Fitting a nanobody to an ABM domain-containing protein

The site on this target, an ABM domain-containing protein from leotiomyceta, poses a problem of mixed chemistry. Methionines and aromatic rings lie beside lysines and polar groups, spread over helix, strand and loop, and a nanobody must meet them all with its CDR loops. All structures and binding effects described here are computed, and none is measured.

Target sequence: MASLHITWHFAPEHVPTFYEALRPLHEKLVQEKECLYFNVYDIMQQPGVVRLVEIWDCDMKWMAEVQSKKDYYAPFFEATKKISLQPQNIEFMKGVGEFRFMRL

Starting nanobody: QVQLVESGGGLVQPGGSLRLSCAASRSLSSFYEMGWYRQAPGKERESVASHNYDGSTNYADSVKGRFTISRDNAKNTVYLQMNSLKPEDTAVYYCTTEGFFPRERSWGQGTQVTVSS

Co-folded model of the target and the binder:
């Protein structure tokens, strides 16, 4: 599984602009069968800091060679780049399987 | 928009060693690939060493066994340890990265390495 966090830093007044840019991307991503989890968070006590959390049923090779090359990402990253106070931070993470749990 | 700053170049005698550093403006975990290229006067820029997202490394045949790429995630820094340097290693060395999202390559401004007797 490929698990990642993406963190952005915006002026708080630009967070609505981020959500408008995210909406079309979200519609595409939830249709991808490999996308197991997608959620976006405002960081409490850090106004303007936003984190996206994703879990994918794929390996990192497939993520790098197939998913990351989808053409529907470009409008989103162009929009977020214009309003970001610093470069986005991406963290790829390895799940510790002993502790994995989800209640639906 | 990734910023890459190389350092550690200089003049060294044949057989000597240098360590190049490349400080990145973001976490190294966000890169699909990071590596080093070099360009000698009148030649094309060529790949020297790379460190892939999966931990694997690649080296040009001309530097295998002499050069080692490594990284320090806490300092967001990639290194190139260059041992047994030869005059043909004389070049400007560029740090480079390719991100995951977007799949975009970035380059540093380069650091000069001169190997002369």
């Amino acid at each position: 599984m490929a698990s990642l966090h993406i963190t952005w830093h915006f002026a708080p007044e630009h967070v609505p602009t981020f959500y408008e840019a995210l909406r079309p991307l979200h519609e595409k991503l939830v249709q991808e069968k490999e996308c197991l989890y997608f959620n976006v968070y405002d960081i409490m006590q850090q106004p303007g800091v936003v984190r996206l959390v994703e879990i994918w049923d794929c390996d990192m090779k497939w993520m790098a060679e197939v998913q990351s090359k989808k053409d529907y990402y470009a409008p989103f990253f162009e929009a977020t780049k214009k309003i970001s106070l610093q470069p986005q931070n991406i963290e790829f993470m390895k799940g510790v399987g002993e502790f994995r749990f989800m209640r639906l | 928009q990734v910023q890459l700053v190389e350092s550690g170049g200089g003049l060294v005698q044949p057989g000597g060693s240098l360590r190049l550093s490349c400080a990145a403006s973001r976490s190294l975990s966000s890169f699909y690939e990071m590596g080093w290229y070099r360009q000698a006067p009148g030649k094309e820029r060529e790949s020297v060493a790379s460190h892939n997202y999966d931990g694997s490394t690649n080296y040009a045949d001309s530097v295998k066994g002499r050069f080692t790429i490594s990284r320090d995630n806490a300092k967001n820094t990639v290194y190139l340890q260059m041992n047994s340097l030869k005059p043909e290693d004389t070049a400007v060395y560029y740090c480079t990265t390719e991100g995951f999202f977007p799949r975009e390559r970035s380059w540093g401004q380069g650091t000069q390495v001169t190997v002369s007797s």

Numbering is sequential along each chain, with no antibody scheme. Residues belong to the binder unless marked as the target's. Each design is made from the best design so far and compared with it, and only improvements are carried forward.

Problem: What verdict would you give R103I for binding the target?

Solution: Favourable; predicted binding goes up, and the swap is kept. In CDR3, R103 hydrogen-bonds to the backbone of target A64 but holds its positive charge near target K69. Isoleucine gives up that bond while still resting against target S68 and K69, so relief from repulsion is the likely benefit. S30 also gains hydrogen bonds to target N89 and I90.

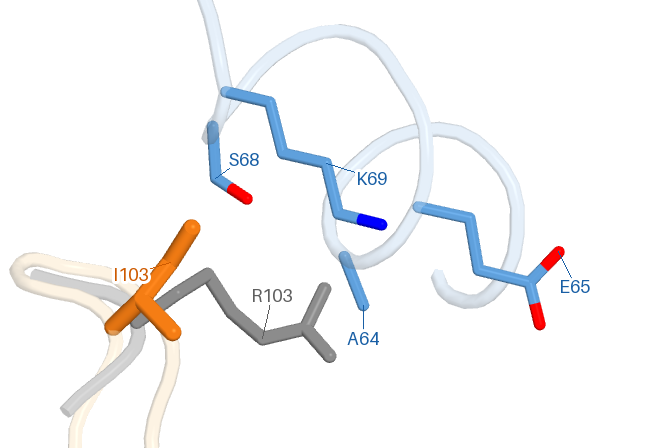
R103I near target A64, S68 and K69, with the old side chain gray, the new one orange and the target's residues blue. Dashes in these pictures mark polar contacts in a single prediction; a bond that most other predictions lack is treated as absent in the text.

Problem: With F101Y and P102G, does the binder become less sticky toward the target?

Solution: Yes, it is predicted to be less sticky. The pose shifts, and CDR3 residue 101 reaches target L4, I6 and I90 but loses target M63 and its backbone hydrogen bond to target Q88. Glycine drops proline's contact with target F77 and may loosen the loop. Either swap could be responsible.

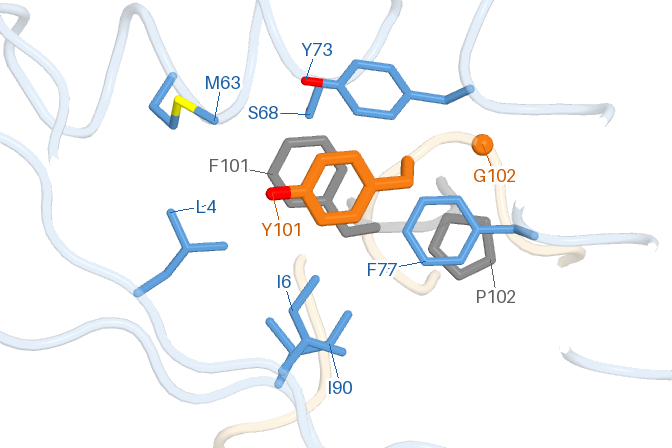
F101Y and P102G among target L4, M63, Y73 and F77.

Problem: What's the binding outcome of Y32R with Y53F?

Solution: A large predicted reduction. Y32 in CDR1 lies against target M60, K61 and A64, and Y53 in CDR2 against target M60 and F92. The variant cannot be placed reliably, so repulsion between arginine and target K61 is only a guess.

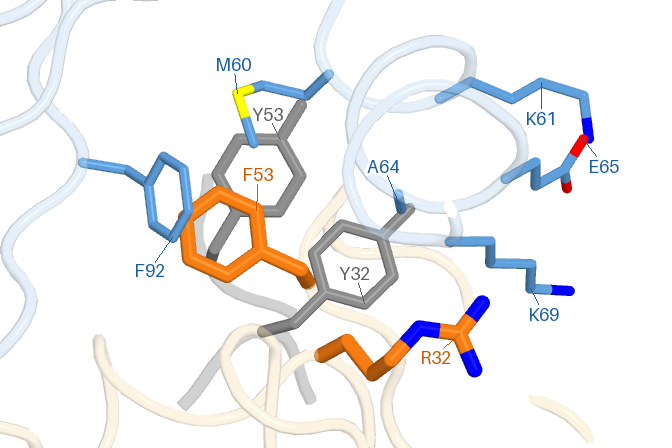
Y32R and Y53F beside target M60, K61, A64 and F92.

Problem: Does P102F reduce binding to the target?

Solution: No, predicted binding holds. The pose shifts, and residue 102 trades target F77 for target K69, K70, D71 and A74. Gains around target P87 may offset losses at target M60, M63 and F92. Proline stays.

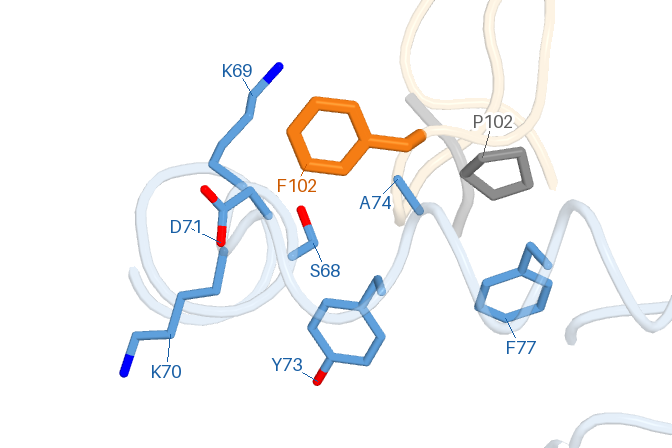
P102F with target K69, K70, D71, A74 and F77.

Problem: Is the design with S29P, Y53D and I103F predicted to improve on the best design so far?

Solution: No, it is a long step backward, with no dependable pose. Proline may distort CDR1, aspartate brings charge to the greasy target pair M60 and F92, and phenylalanine may crowd target S68 and K69. These effects cannot be separated.

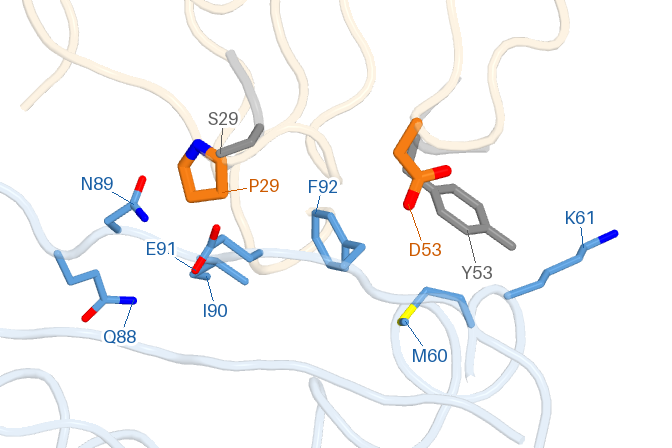
Y53D and S29P laid onto the earlier design's pose, near target M60, N89, I90 and F92.

Problem: How would S27E, Y53W and I103A change the interaction with the target?

Solution: They would be expected to weaken it. Residue 27 in CDR1 still only grazes target N89, tryptophan keeps target M60 but loses F92, and alanine still meets target S68 and K69. E98 gains a salt bridge to target K69, apparently too little to offset losses that include S30's hydrogen bonds.

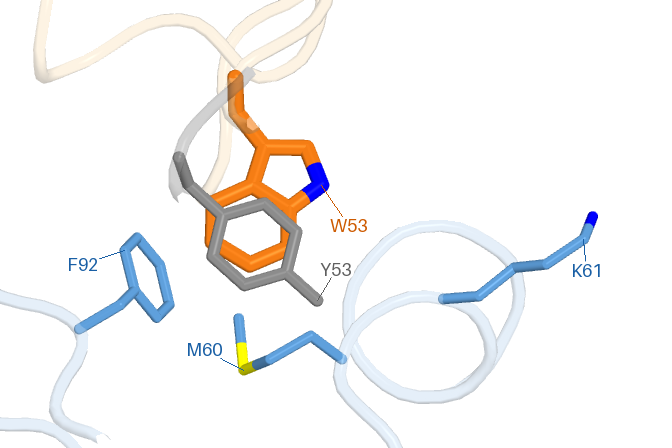
Y53W beside target M60, K61 and F92.

Problem: What verdict would you give S29F?

Solution: Strongly unfavourable; predicted binding falls sharply. S29 only brushes target N89, I90 and F92, yet phenylalanine here leaves no trustworthy pose. There is probably little room for a ring against this strand.

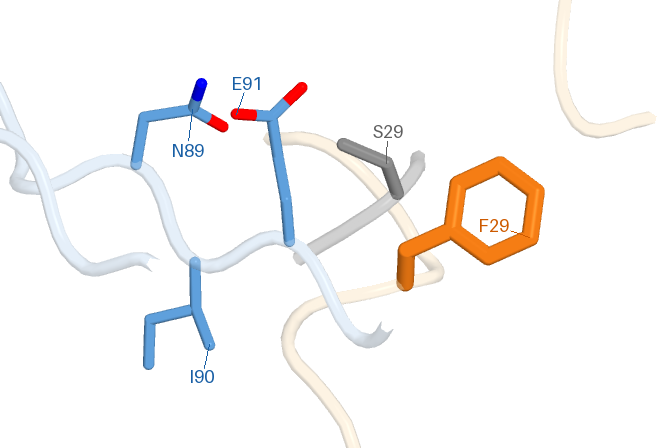
S29F next to target N89, I90 and E91.

Problem: With S30N and F100I, does the binder become less sticky?

Solution: No, it is predicted to become stickier, and both swaps are kept. Asparagine in CDR1 preserves serine's hydrogen bonds to target N89 and the I90 backbone, and now nestles against both residues. Isoleucine in CDR3 keeps target A64 and F92 but releases M60, M63 and S68, while the binder's F101 gains target Q67 and I90. A closer fit along the strand may explain the gain, though neither swap earns sole credit.

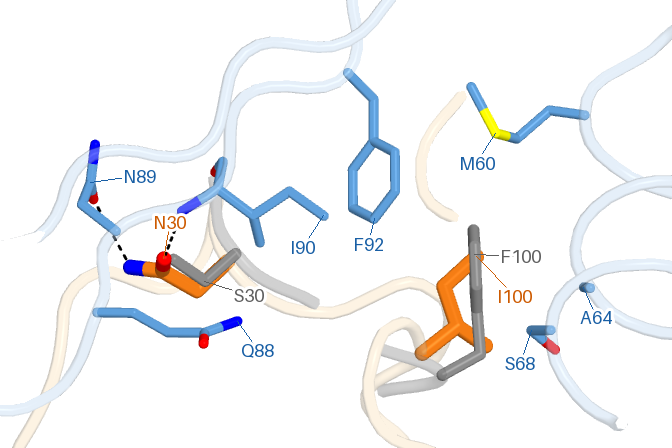
F100I and S30N with target A64, N89, I90 and F92.

Problem: What's the binding outcome of Y32R alone?

Solution: A large computed reduction. Arginine touches target M60 and A64 just as tyrosine does, while F101 trades target Q67 and I90 for L4. The contacts hardly explain so large a drop. A positive charge may be unwelcome on this nonpolar patch beside target K61.

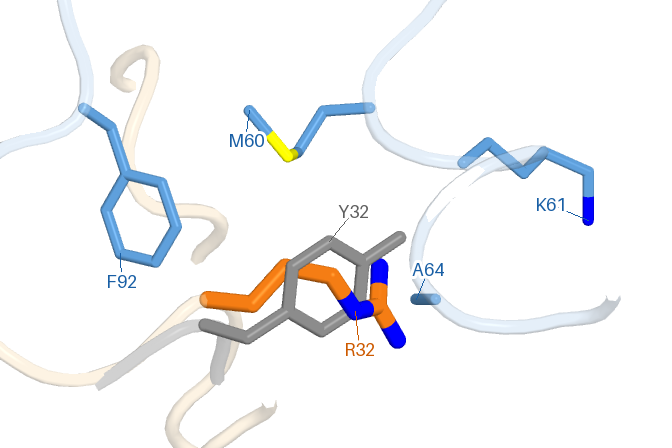
Y32R beside target M60, K61 and A64.

Problem: Do I100F and I103R reduce binding?

Solution: Yes, they greatly reduce predicted binding. Both restore starting residues. Phenylalanine regains target M60, and arginine hydrogen-bonds to target A64 and S68 but again approaches target K69. Y32, Y53 and F101 each lose some packing. Added hydrogen bonds seem not to repay the repulsion and the altered fit.

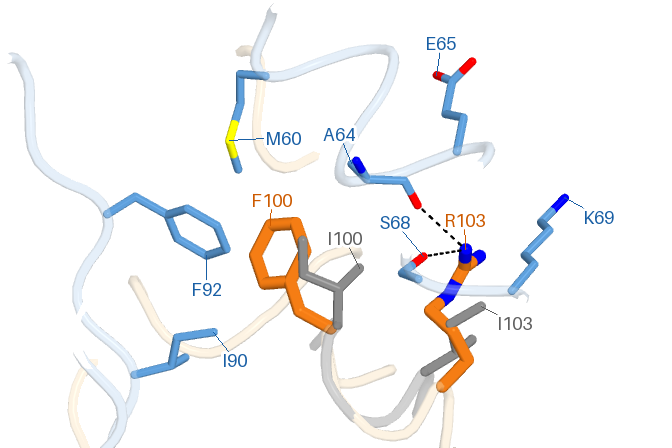
I100F and I103R with target M60, A64, S68 and K69.

Problem: Is the design with R26L, S29F and Y53E predicted to be an improvement?

Solution: No, it is a major step backward, and no reliable pose emerges. In CDR1, leucine cannot form a side-chain hydrogen bond to replace R26's bond with target Q88, while in CDR2 glutamate puts charge by target M60 and F92. S29F, already damaging alone, could suffice to explain the result.

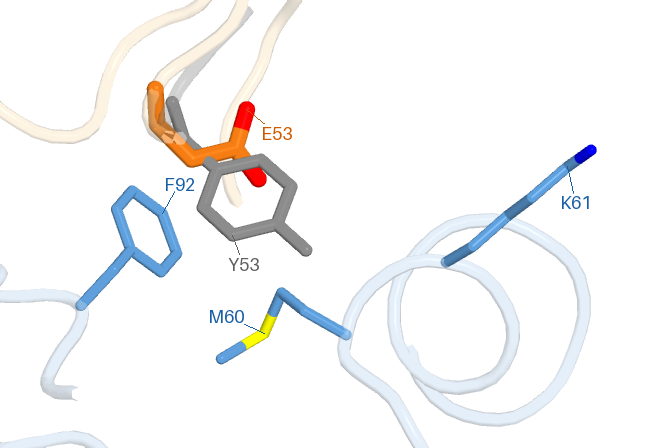
Y53E laid onto the earlier design's pose, beside target M60, K61 and F92.

Problem: How would R26I, Y53V and G99Q change the interaction?

Solution: They would be expected to strengthen it, and all three are kept. Isoleucine stays on target P87 without arginine's bond to target Q88, valine covers target M60 and F92 with less bulk, and residue 99 in CDR3 makes no lasting contact before or after. S29 gains hydrogen bonds to target N89 and the I90 backbone, although the binder's N30 and F101 lose some packing. CDR1 may sit better, but which swap helps is unresolved.

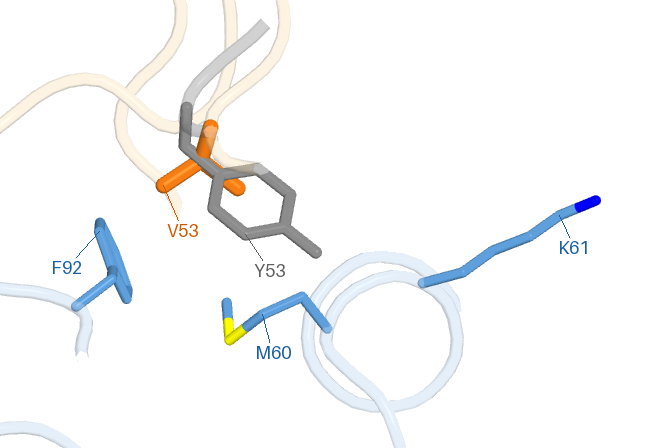
Y53V beside target M60, K61 and F92.

Problem: What verdict would you give I103N?

Solution: Neutral; predicted binding is flat, and isoleucine stays. Asparagine hydrogen-bonds to target S68 and leaves target K69. Elsewhere S29 loses its hydrogen bonds while N30 and F101 regain packing. The tie suggests that avoiding positive charge at 103 matters more than being greasy.

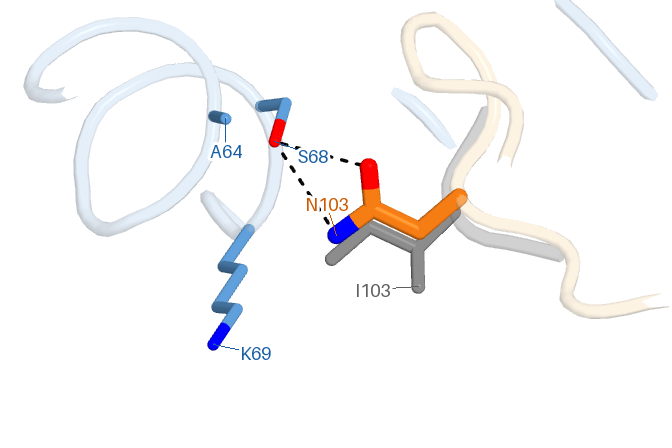
I103N near target A64, S68 and K69.

Problem: With S29V and N30K, does the binder become less sticky?

Solution: Yes, far less sticky in the prediction. Valine has no hydroxyl and loses serine's bonds to target N89 and I90. Lysine still bonds to target N89 but no longer to the target I90 backbone, and I26 leaves target P87. Together the swaps appear to loosen CDR1 from the strand.

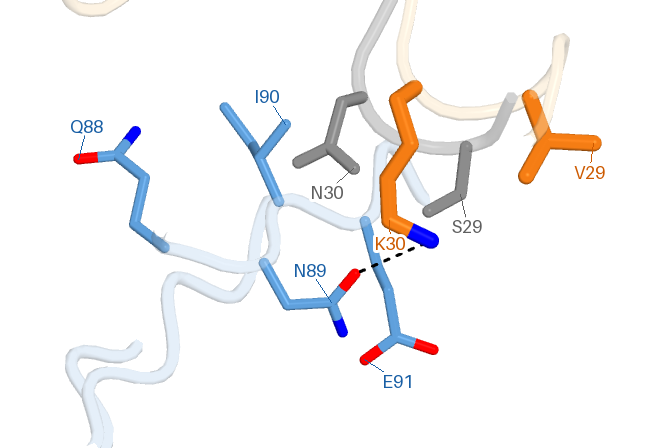
N30K and S29V along target Q88, N89, I90 and E91.

Problem: What's the binding outcome of S29T?

Solution: No meaningful shift is predicted, so serine stays. Threonine keeps the hydrogen bond to the backbone of target I90, though it gives up target N89 and E91. A small side chain with a hydroxyl seems sufficient here.

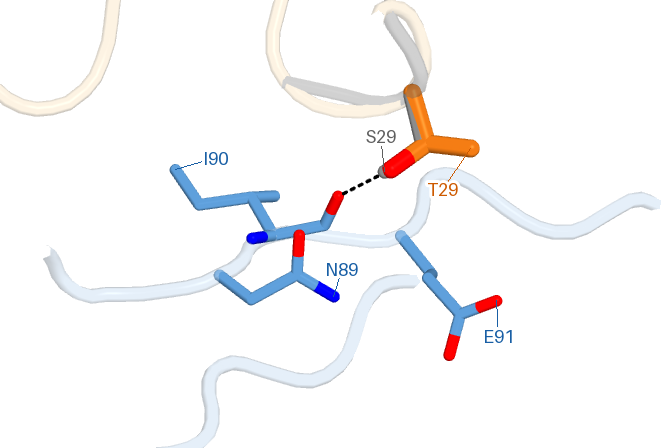
S29T next to target N89, I90 and E91.

Problem: Do N30I and F101W reduce binding?

Solution: Yes, modelled binding drops steeply. Tryptophan keeps phenylalanine's contacts and adds target L4, M60 and F92. Isoleucine, however, loses asparagine's hydrogen bonds, and S29 loses its bond to target I90. The cost may lie in these lost polar anchors, in crowding by the larger ring, or in both.

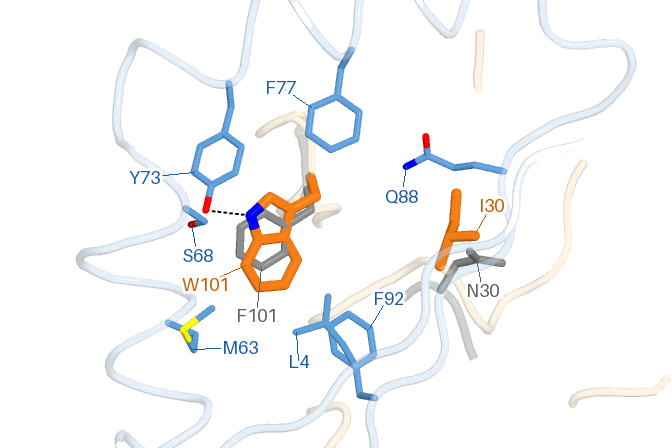
F101W and N30I with target L4, Y73, F77, Q88 and F92.

Problem: Are F101L and P102Q predicted to improve on the best design so far?

Solution: No, they are a big step backward. Leucine keeps target Y73, F77 and Q88 and reaches I6, but loses target M63 and S68. Glutamine merely skims target F77, where proline rests firmly, and S29 loses its hydrogen bonds. The ring and the rigid proline may together hold CDR3 in shape.

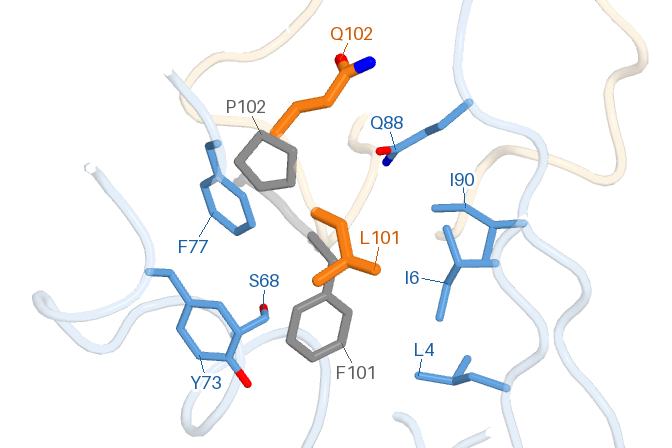
F101L and P102Q among target I6, Y73, F77 and Q88.

Problem: How would I26L and I100K change the interaction?

Solution: They would be expected to weaken it severely, leaving no credible pose. I26 rests on target P87, and I100 on target A64 and F92. Burying lysine's charge on that nonpolar surface seems the likelier cause, but neither swap is tested alone.

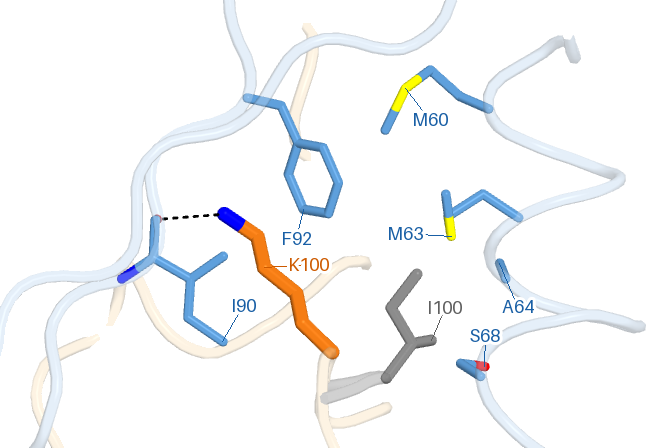
I100K near target M60, M63, A64 and F92.

Problem: What verdict would you give N30H, I100L and F101Y?

Solution: Strongly unfavourable; predicted binding goes far down. Histidine trades the hydrogen bonds to target N89 and I90 for the backbone of target Q88. Leucine adds target S68, tyrosine exchanges target M63 for L4, and the binder's I26 slips off target P87. Redirected bonds or a buried hydroxyl could each be costly.

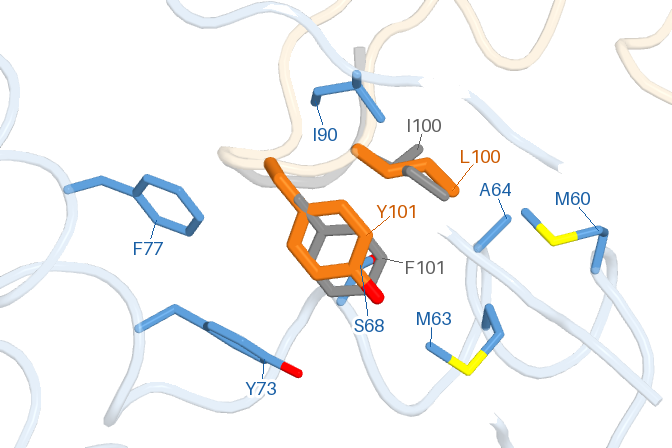
F101Y and I100L among target M63, A64, S68, Y73 and F77.

The best design overall carries R26I, S30N, Y53V, G99Q, F100I and R103I. It is predicted to bind far better than the start, with a confidently modelled interface.

Final nanobody: QVQLVESGGGLVQPGGSLRLSCAASISLSNFYEMGWYRQAPGKERESVASHNVDGSTNYADSVKGRFTISRDNAKNTVYLQMNSLKPEDTAVYYCTTEQIFPIERSWGQGTQVTVSS

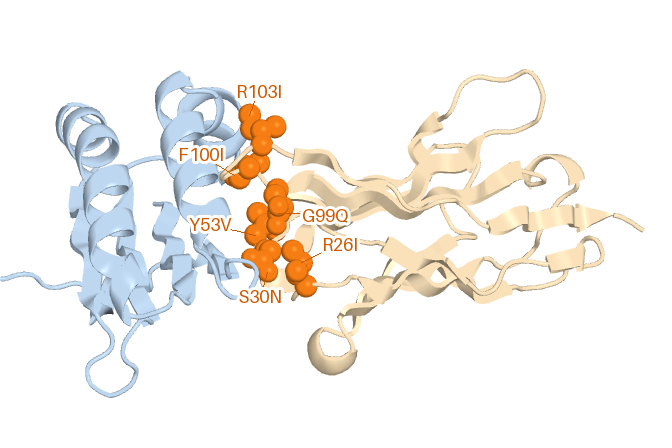
The whole final complex, with the target pale blue, the binder pale orange and side chains that differ from the start as orange spheres.

The predictions favour compact polar side chains along the target's strand: serine or threonine at binder position 29 and asparagine at 30, each hydrogen-bonding to the backbone of target I90. Elsewhere they favour nonpolar packing, with I26 on target P87 and with Y32, V53 and I100 over the patch formed by target M60, A64 and F92. F101 sits among target M63, S68, Y73 and F77 and bonds through its backbone to target Q88. No design replacing it does as well, though each carries other swaps too. Position 102 accepts proline or phenylalanine, and 103 does best uncharged, as isoleucine or asparagine.

The predictions argue most directly against a bulky ring at 29 and against arginine at 32 or 103, near the target's lysines. Combined swaps also caution against charge at 53 or 100 and against giving up the hydrogen bonds of N30.